# Fitting a minibinder to a DUF718 protein, one side chain at a time

The surface this binder covers has a hydrophobic helical patch flanked by arginines, a stretch of exposed strand, and a loop with a glutamate beside a leucine. It belongs to a DUF718 domain-containing protein from Pseudomonadota.

Target sequence: MAKFMNVVRTTVKADCHDEFLEHHSKLSKYDGLLSQFLIQTGDYSYCFVAIWESESDLIKARPLMIEFLNAVRHMMEEISPELGVTDPVSGPVIFEQ

Starting minibinder, 63 residues: MTLAELLEEIRHAMQFSGQEATLAAFERFERQLATEEMTEEVRETAGKAERLKGIFRRQYGLN

Structure prediction before any mutation:
């Protein structure tokens, strides 16, 4: 049973920047969540990273994480019509040191 | 479920699950698309899903 990582890139609207950071200071703890991080990759560009005990733990948390996402949608720039406001990638952890 | 709702399910799967669940979400979308009358709205939504599938395939090296 491999650990699982989900990674989400976003760009935040300039006038929502403080609100976005305030919202992320309130991140919830979920069963099976091992670590979560928000990294800054540009002036208004961010990458959220979460590490889970398993994919199934992430899937169980999904309704609450969708709720969190919906609360911040208005703060983020659209990336493309097909993606919407988030650019995600996820997968099992195959090497850990 | 509507095609628009199934498209949103694909996005959720890409963000909150792995490759297998995401492939399943695309299959559900495609199965329902095959039963739909081809209106302008259906064509536009199918286009979004097709482009999204291209992004997904590149992410996992499935081309």
């Amino acid at each position: 049973m491999a650990k699982f990582m989900n990674v989400v890139r976003t760009t935040v609207k300039a006038d929502c920047h403080d609100e976005f950071l305030e919202h992320h200071s309130k991140l919830s703890k979920y069963d099976g969540l091992l670590s979560q991080f928000l990294i800054q990759t540009g002036d208004y560009s961010y990458c959220f990273v979460a590490i889970w005990e398993s994919e199934s733990d992430l899937i169980k948390a999904r309704p609450l994480m969708i709720e969190f996402l919906n609360a911040v949608r208005h703060m983020m720039e659209e990336i493309s019509p097909e993606l919407g406001v988030t650019d995600p990638v996820s997968g099992p952890v195959i090497f850990e040191q | 479920m509507t095609l628009a709702e199934l498209l949103e399910e694909i996005r959720h799967a890409m963000q909150f699950s792995g490759q297998e669940a995401t492939l399943a979400a695309f299959e559900r979308f495609e199965r329902q698309l095959a039963t739909e009358e081809m209106t302008e709205e259906v064509r536009e939504t199918a286009g979004k899903a097709e482009r999204l599938k291209g992004i997904f395939r590149r992410q996992y090296g499935l081309n």

The binder's first helix lies across the patch around target Ile66, while its third helix meets the loop at Glu82 and Leu83 and the strand from Pro88 to Ser90. All structures and changes in binding described here come from computation, not from measurement.

## Trial 1: F16T and Q59R

Together, F16T and Q59R are predicted to destabilize the complex severely. In the starting design, binder Phe16 rests against target Leu58, Arg62, Met65 and Ile66, while binder Gln59 touches target Val89 and hydrogen-bonds to the Pro88 backbone. The variant cannot be placed reliably. Losing the large ring is a plausible cause, but either substitution could contribute.

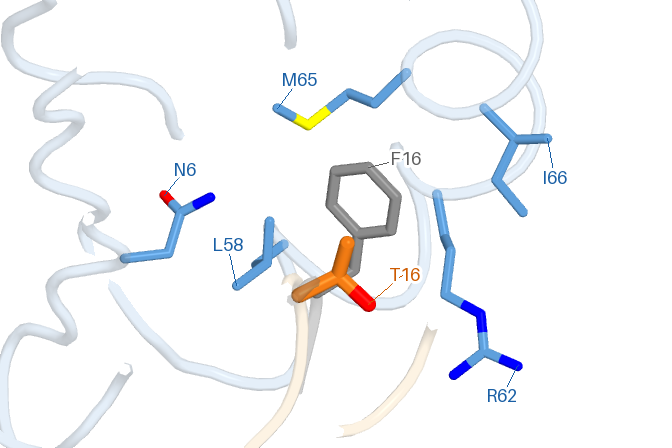
F16T laid onto the earlier pose near target Leu58, Arg62, Met65 and Ile66, with the old side chain gray, the new one orange and target residues blue. Dashes in these pictures mark polar contacts in a single prediction; the text goes by what most predictions agree on, which may be fewer bonds.

## Trial 2: H12D and F16W

The pair H12D and F16W comes out behind the starting design in the prediction. Both original first-helix residues touch target Ile66, and the variant has no dependable binding geometry. Aspartate may suit this nonpolar spot poorly, or tryptophan may be too bulky.

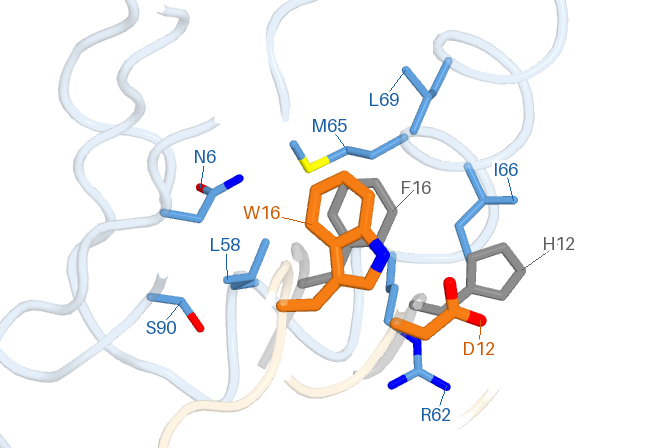
H12D and F16W with target Leu58, Arg62, Met65, Ile66 and Leu69.

## Trial 3: H12Y

H12Y is predicted to stabilize the complex. Where histidine touches target Ile66, tyrosine reaches Leu69 too, suggesting that the larger ring covers the hydrophobic patch better. Elsewhere, binder Tyr60 gains a hydrogen bond to target Ser90. This design becomes the current lead.

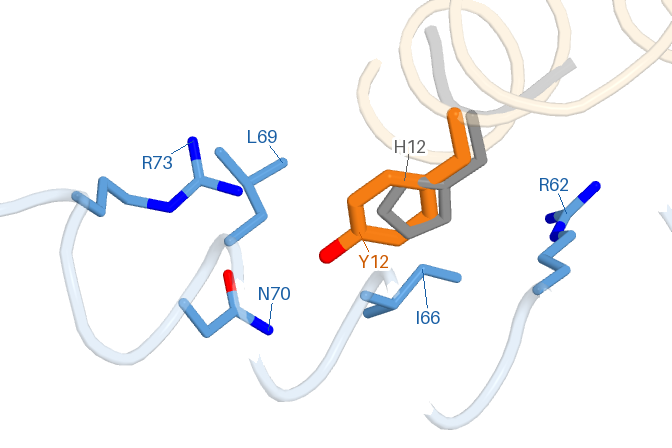
H12Y beside target Ile66, Leu69 and Asn70.

## Trial 4: Y12R

Y12R is predicted to be very harmful. The ring that covers target Ile66 and Leu69 is gone, and no trustworthy pose emerges. A positive charge probably fits badly on a hydrophobic patch bordered by target Arg62 and Arg73. Tyrosine stays.

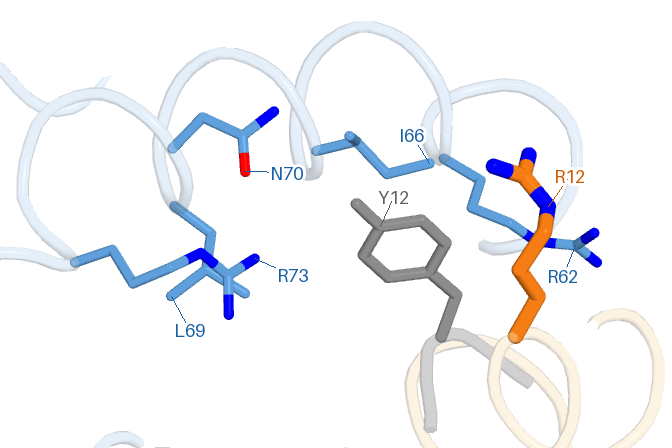
Y12R among target Arg62, Ile66, Leu69 and Arg73.

## Trial 5: R51H

With R51H, the design falls behind the current lead in the prediction. Binder Arg51, on the third helix, lies against target Glu82 and forms a salt bridge with it. The shorter, mostly neutral histidine keeps the contact without the bridge, which likely explains the setback. Binder Tyr60 also loses its new hydrogen bond to target Ser90.

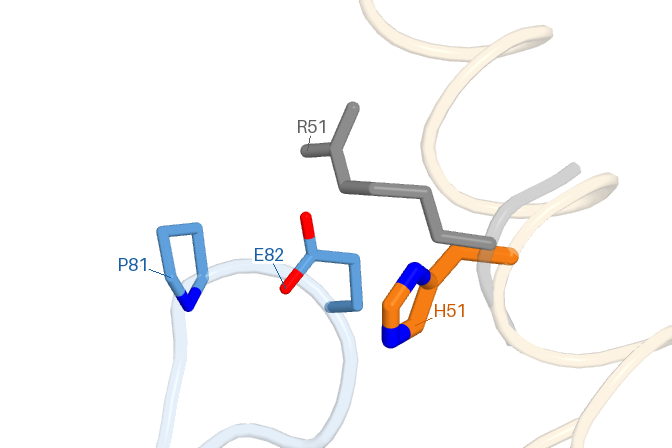
R51H next to target Pro81 and Glu82.

## Trial 6: K48F

K48F is predicted to be harmless, though no improvement. Either side chain on the third helix leans on target Pro81 and Glu82. Other changes may cancel out: binder Gln15, Gln59 and Tyr60 gain contacts with target Leu69, Asp87 and Val89, respectively, while binder Glu8 loses its salt bridge to target Arg73 and binder Arg11 lets go of target Leu83. The current lead keeps lysine.

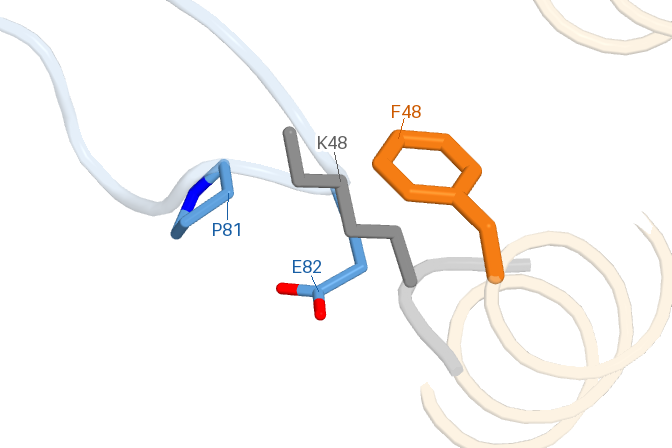
K48F alongside target Pro81 and Glu82.

## Trial 7: F16W and K48E

Combining F16W with K48E is predicted to destabilize the complex greatly. The original residues meet the helical patch and the loop, respectively, but the variant's placement is uncertain. Tryptophan could crowd the patch, and glutamate could repel target Glu82. Neither substitution is tested alone here.

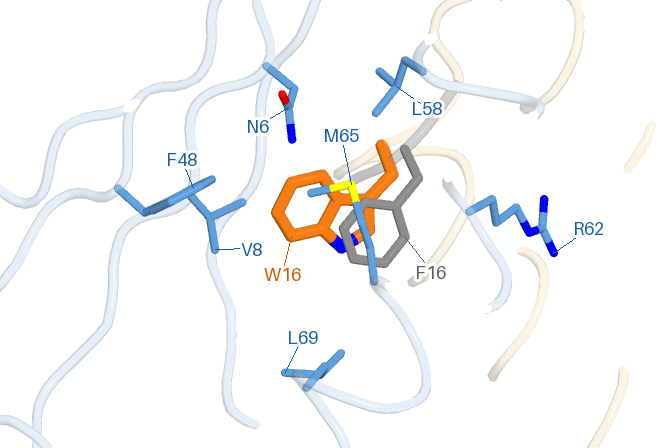
F16W laid onto the earlier pose, with target Val8, Phe48, Leu58, Met65 and Leu69.

## Trial 8: E9K

The charge reversal E9K lands far behind in the prediction. Binder Glu9, on the first helix, forms a salt bridge with target Arg62, whereas the lysine variant finds no convincing pose. The likely reason is that attraction has turned into repulsion.

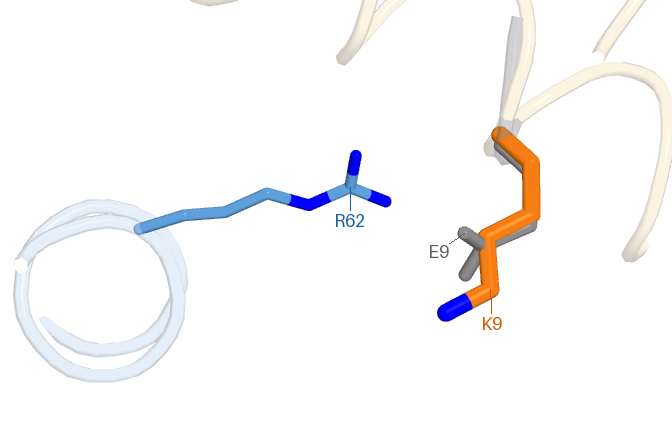
E9K laid onto the earlier pose beside target Arg62.

## Trial 9: E9D and M14R

E9D and M14R are jointly predicted to be helpful, and both enter the current lead. Binder Asp9 preserves the salt bridge to target Arg62. Farther along the first helix, Met14 only rests on target Pro88; arginine keeps that contact, hydrogen-bonds to the proline's backbone and forms a salt bridge with target Asp87.

Binder Gln59 and Tyr60 meanwhile lose hydrogen bonds to target Pro88 and Ser90. Arginine's new polar contacts may outweigh those losses, but the credit belongs to the pair.

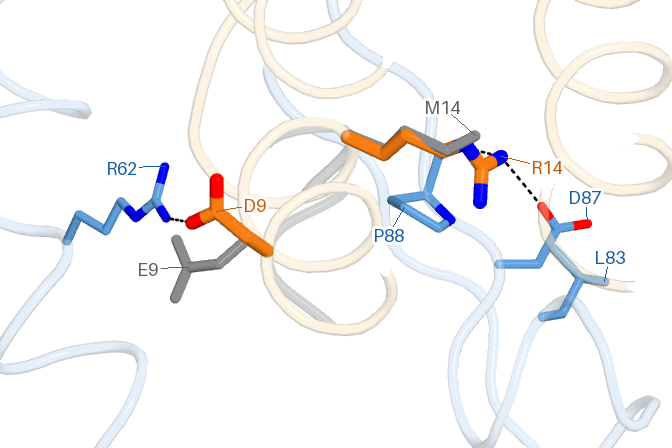
E9D and M14R with target Arg62, Asp87 and Pro88.

## Trial 10: L52H

L52H is predicted to do substantial harm. Binder Leu52, on the third helix, nestles against target Glu82 and Leu83, and with histidine there the complex cannot be modelled reliably. A polar, rigid ring is probably a poor replacement in this leucine-to-leucine contact.

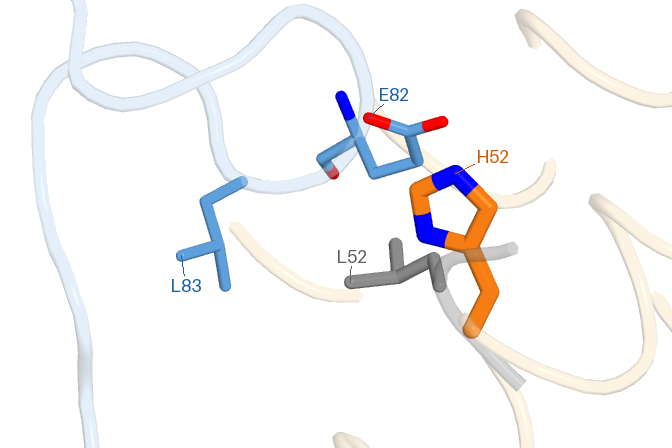
L52H by target Glu82 and Leu83.

## Trial 11: Q59K

Q59K comes out behind in the prediction. In the current lead, binder Gln59 hydrogen-bonds to target Asp87. Lysine makes a salt bridge there, bonds to the target's Pro88 backbone and touches Val89, while binder Tyr60 regains a hydrogen bond to target Ser90. These apparently favorable contacts do not explain the result, and glutamine stays.

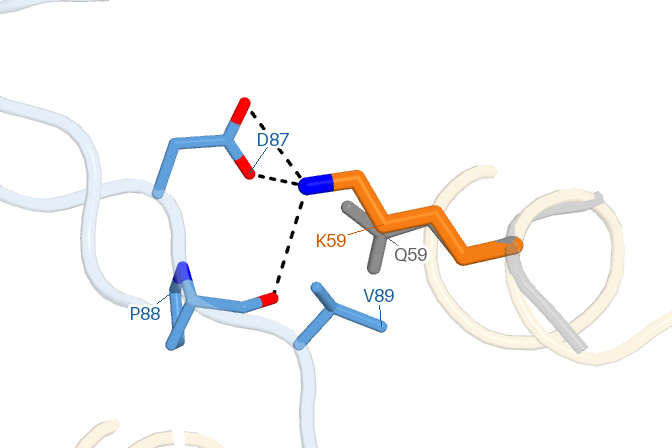
Q59K along target Asp87, Pro88 and Val89.

## Trial 12: Q15A

Q15A is predicted to stabilize the complex and is carried forward. Binder Gln15, on the first helix, contacts target Val8, Thr86 and Pro88 and hydrogen-bonds to Thr86. Alanine retains only the Pro88 contact and a backbone hydrogen bond to target Asn6. Binder Gln59 also recovers its bond to the target's Pro88 backbone. Perhaps a small side chain seats more easily, or avoids the cost of burying a polar amide.

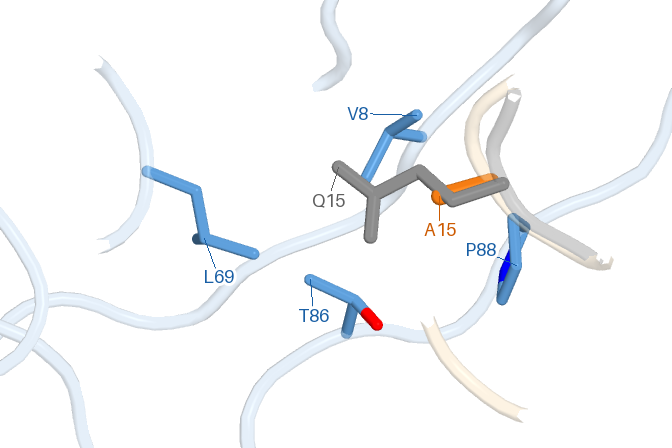
Q15A with target Val8, Leu69, Thr86 and Pro88.

## Trial 13: F16G

For F16G, the prediction is a large destabilization. Binder Phe16 fits against target Arg62, Met65, Ile66 and Leu69, whereas glycine only grazes Leu58 and Arg62. Neighboring binder Ser17 trades its contact with target Ile59 for a hydrogen bond to Arg62. Removing the ring probably leaves the patch unfilled, and glycine may also loosen the helix.

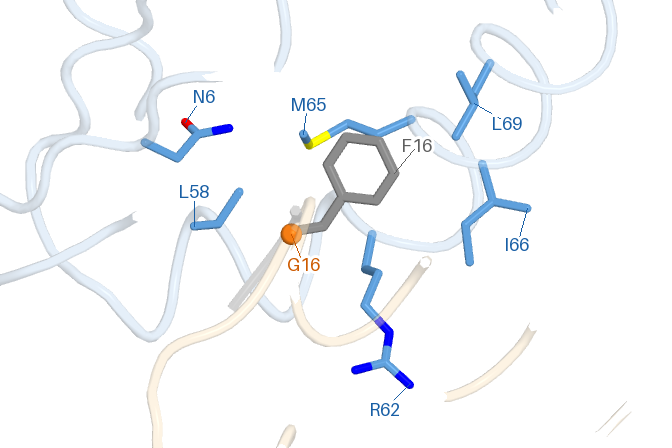
F16G facing target Leu58, Arg62, Met65, Ile66 and Leu69.

## Trial 14: R14M and S17G

R14M with S17G finishes far behind the current lead in the prediction. Methionine still touches target Pro88 but lacks arginine's hydrogen bond to its backbone. In the binder loop after the first helix, glycine keeps the backbone bond to target Ser90 but loses serine's contact with target Ile59. Either loss, or a more flexible loop, could be responsible.

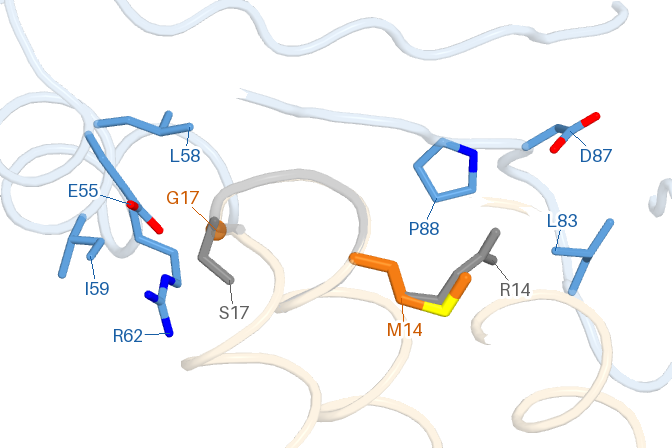
R14M and S17G with target Ile59, Asp87 and Pro88.

## Trial 15: Y60H

Y60H leaves predicted binding essentially unchanged. Binder Tyr60, on the third helix, lies on target Val89 and hydrogen-bonds to the Ser90 backbone, while histidine hardly reaches either. Those contacts therefore seem to contribute little. The current lead retains tyrosine.

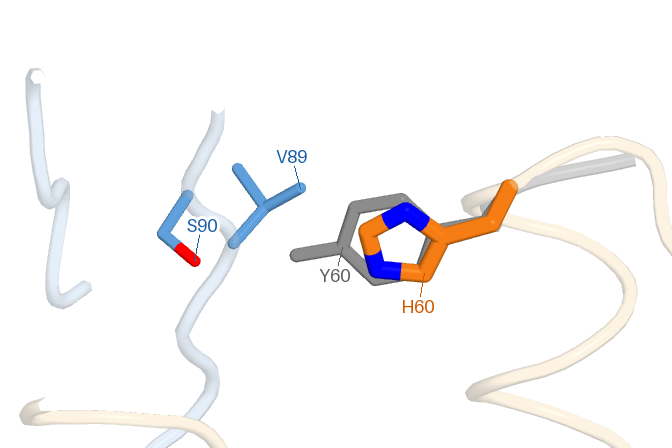
Y60H near target Val89 and Ser90.

## Trial 16: R51Y

R51Y is predicted to be harmful. Like histidine, tyrosine touches target Glu82 without forming a salt bridge, which again points to the value of a positive charge. Binder Leu52 and Ile55 also lose contact with that glutamate, and binder Arg14 loses its hydrogen bond to target Pro88.

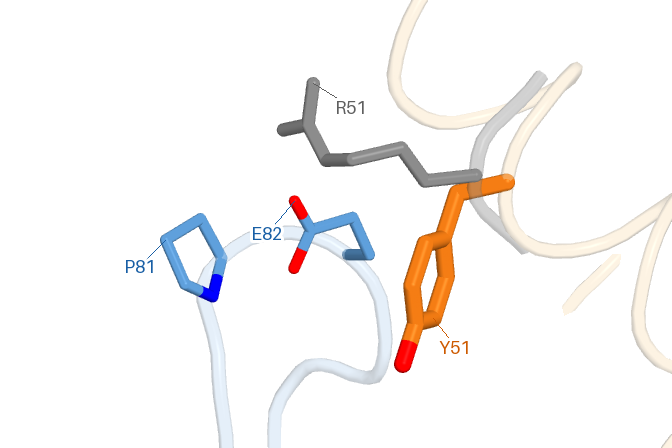
R51Y beside target Pro81 and Glu82.

## The final design

The best design overall is the one from trial 12, carrying E9D, H12Y, M14R and Q15A. It comes out far ahead of the start in the prediction, with a confidently modelled interface.

Final sequence: MTLAELLEDIRYARAFSGQEATLAAFERFERQLATEEMTEEVRETAGKAERLKGIFRRQYGLN

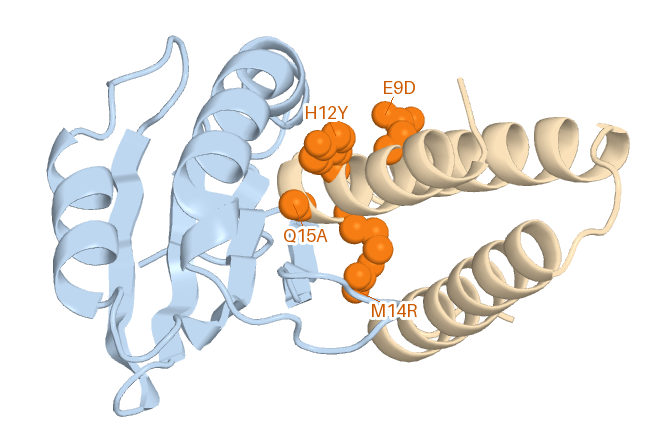
The whole final complex, with the target pale blue, the binder pale orange and side chains that differ from the start as orange spheres.

## What this target wants from a binder

On the helical patch around target Met65, Ile66 and Leu69, the predictions favor aromatic rings: tyrosine at binder position 12 and phenylalanine at 16. They disfavor arginine at 12 and glycine at 16. Threonine and tryptophan at 16 also fare poorly, though only tried alongside other substitutions.

Near target Arg62, an acidic residue at binder position 9 is preferred to lysine, although its salt bridge is absent from the final model. Beside target Pro88, the predictions favor a small alanine at 15 and, on evidence from paired substitutions, arginine at 14.

At the target's Glu82 and Leu83, they favor a salt-bridging arginine at binder position 51 and a nonpolar leucine at 52, with histidine best avoided at both. Binder positions 48 and 60 tolerate phenylalanine and histidine, respectively. At 59, glutamine is favored over lysine, even though lysine makes more contacts in the model.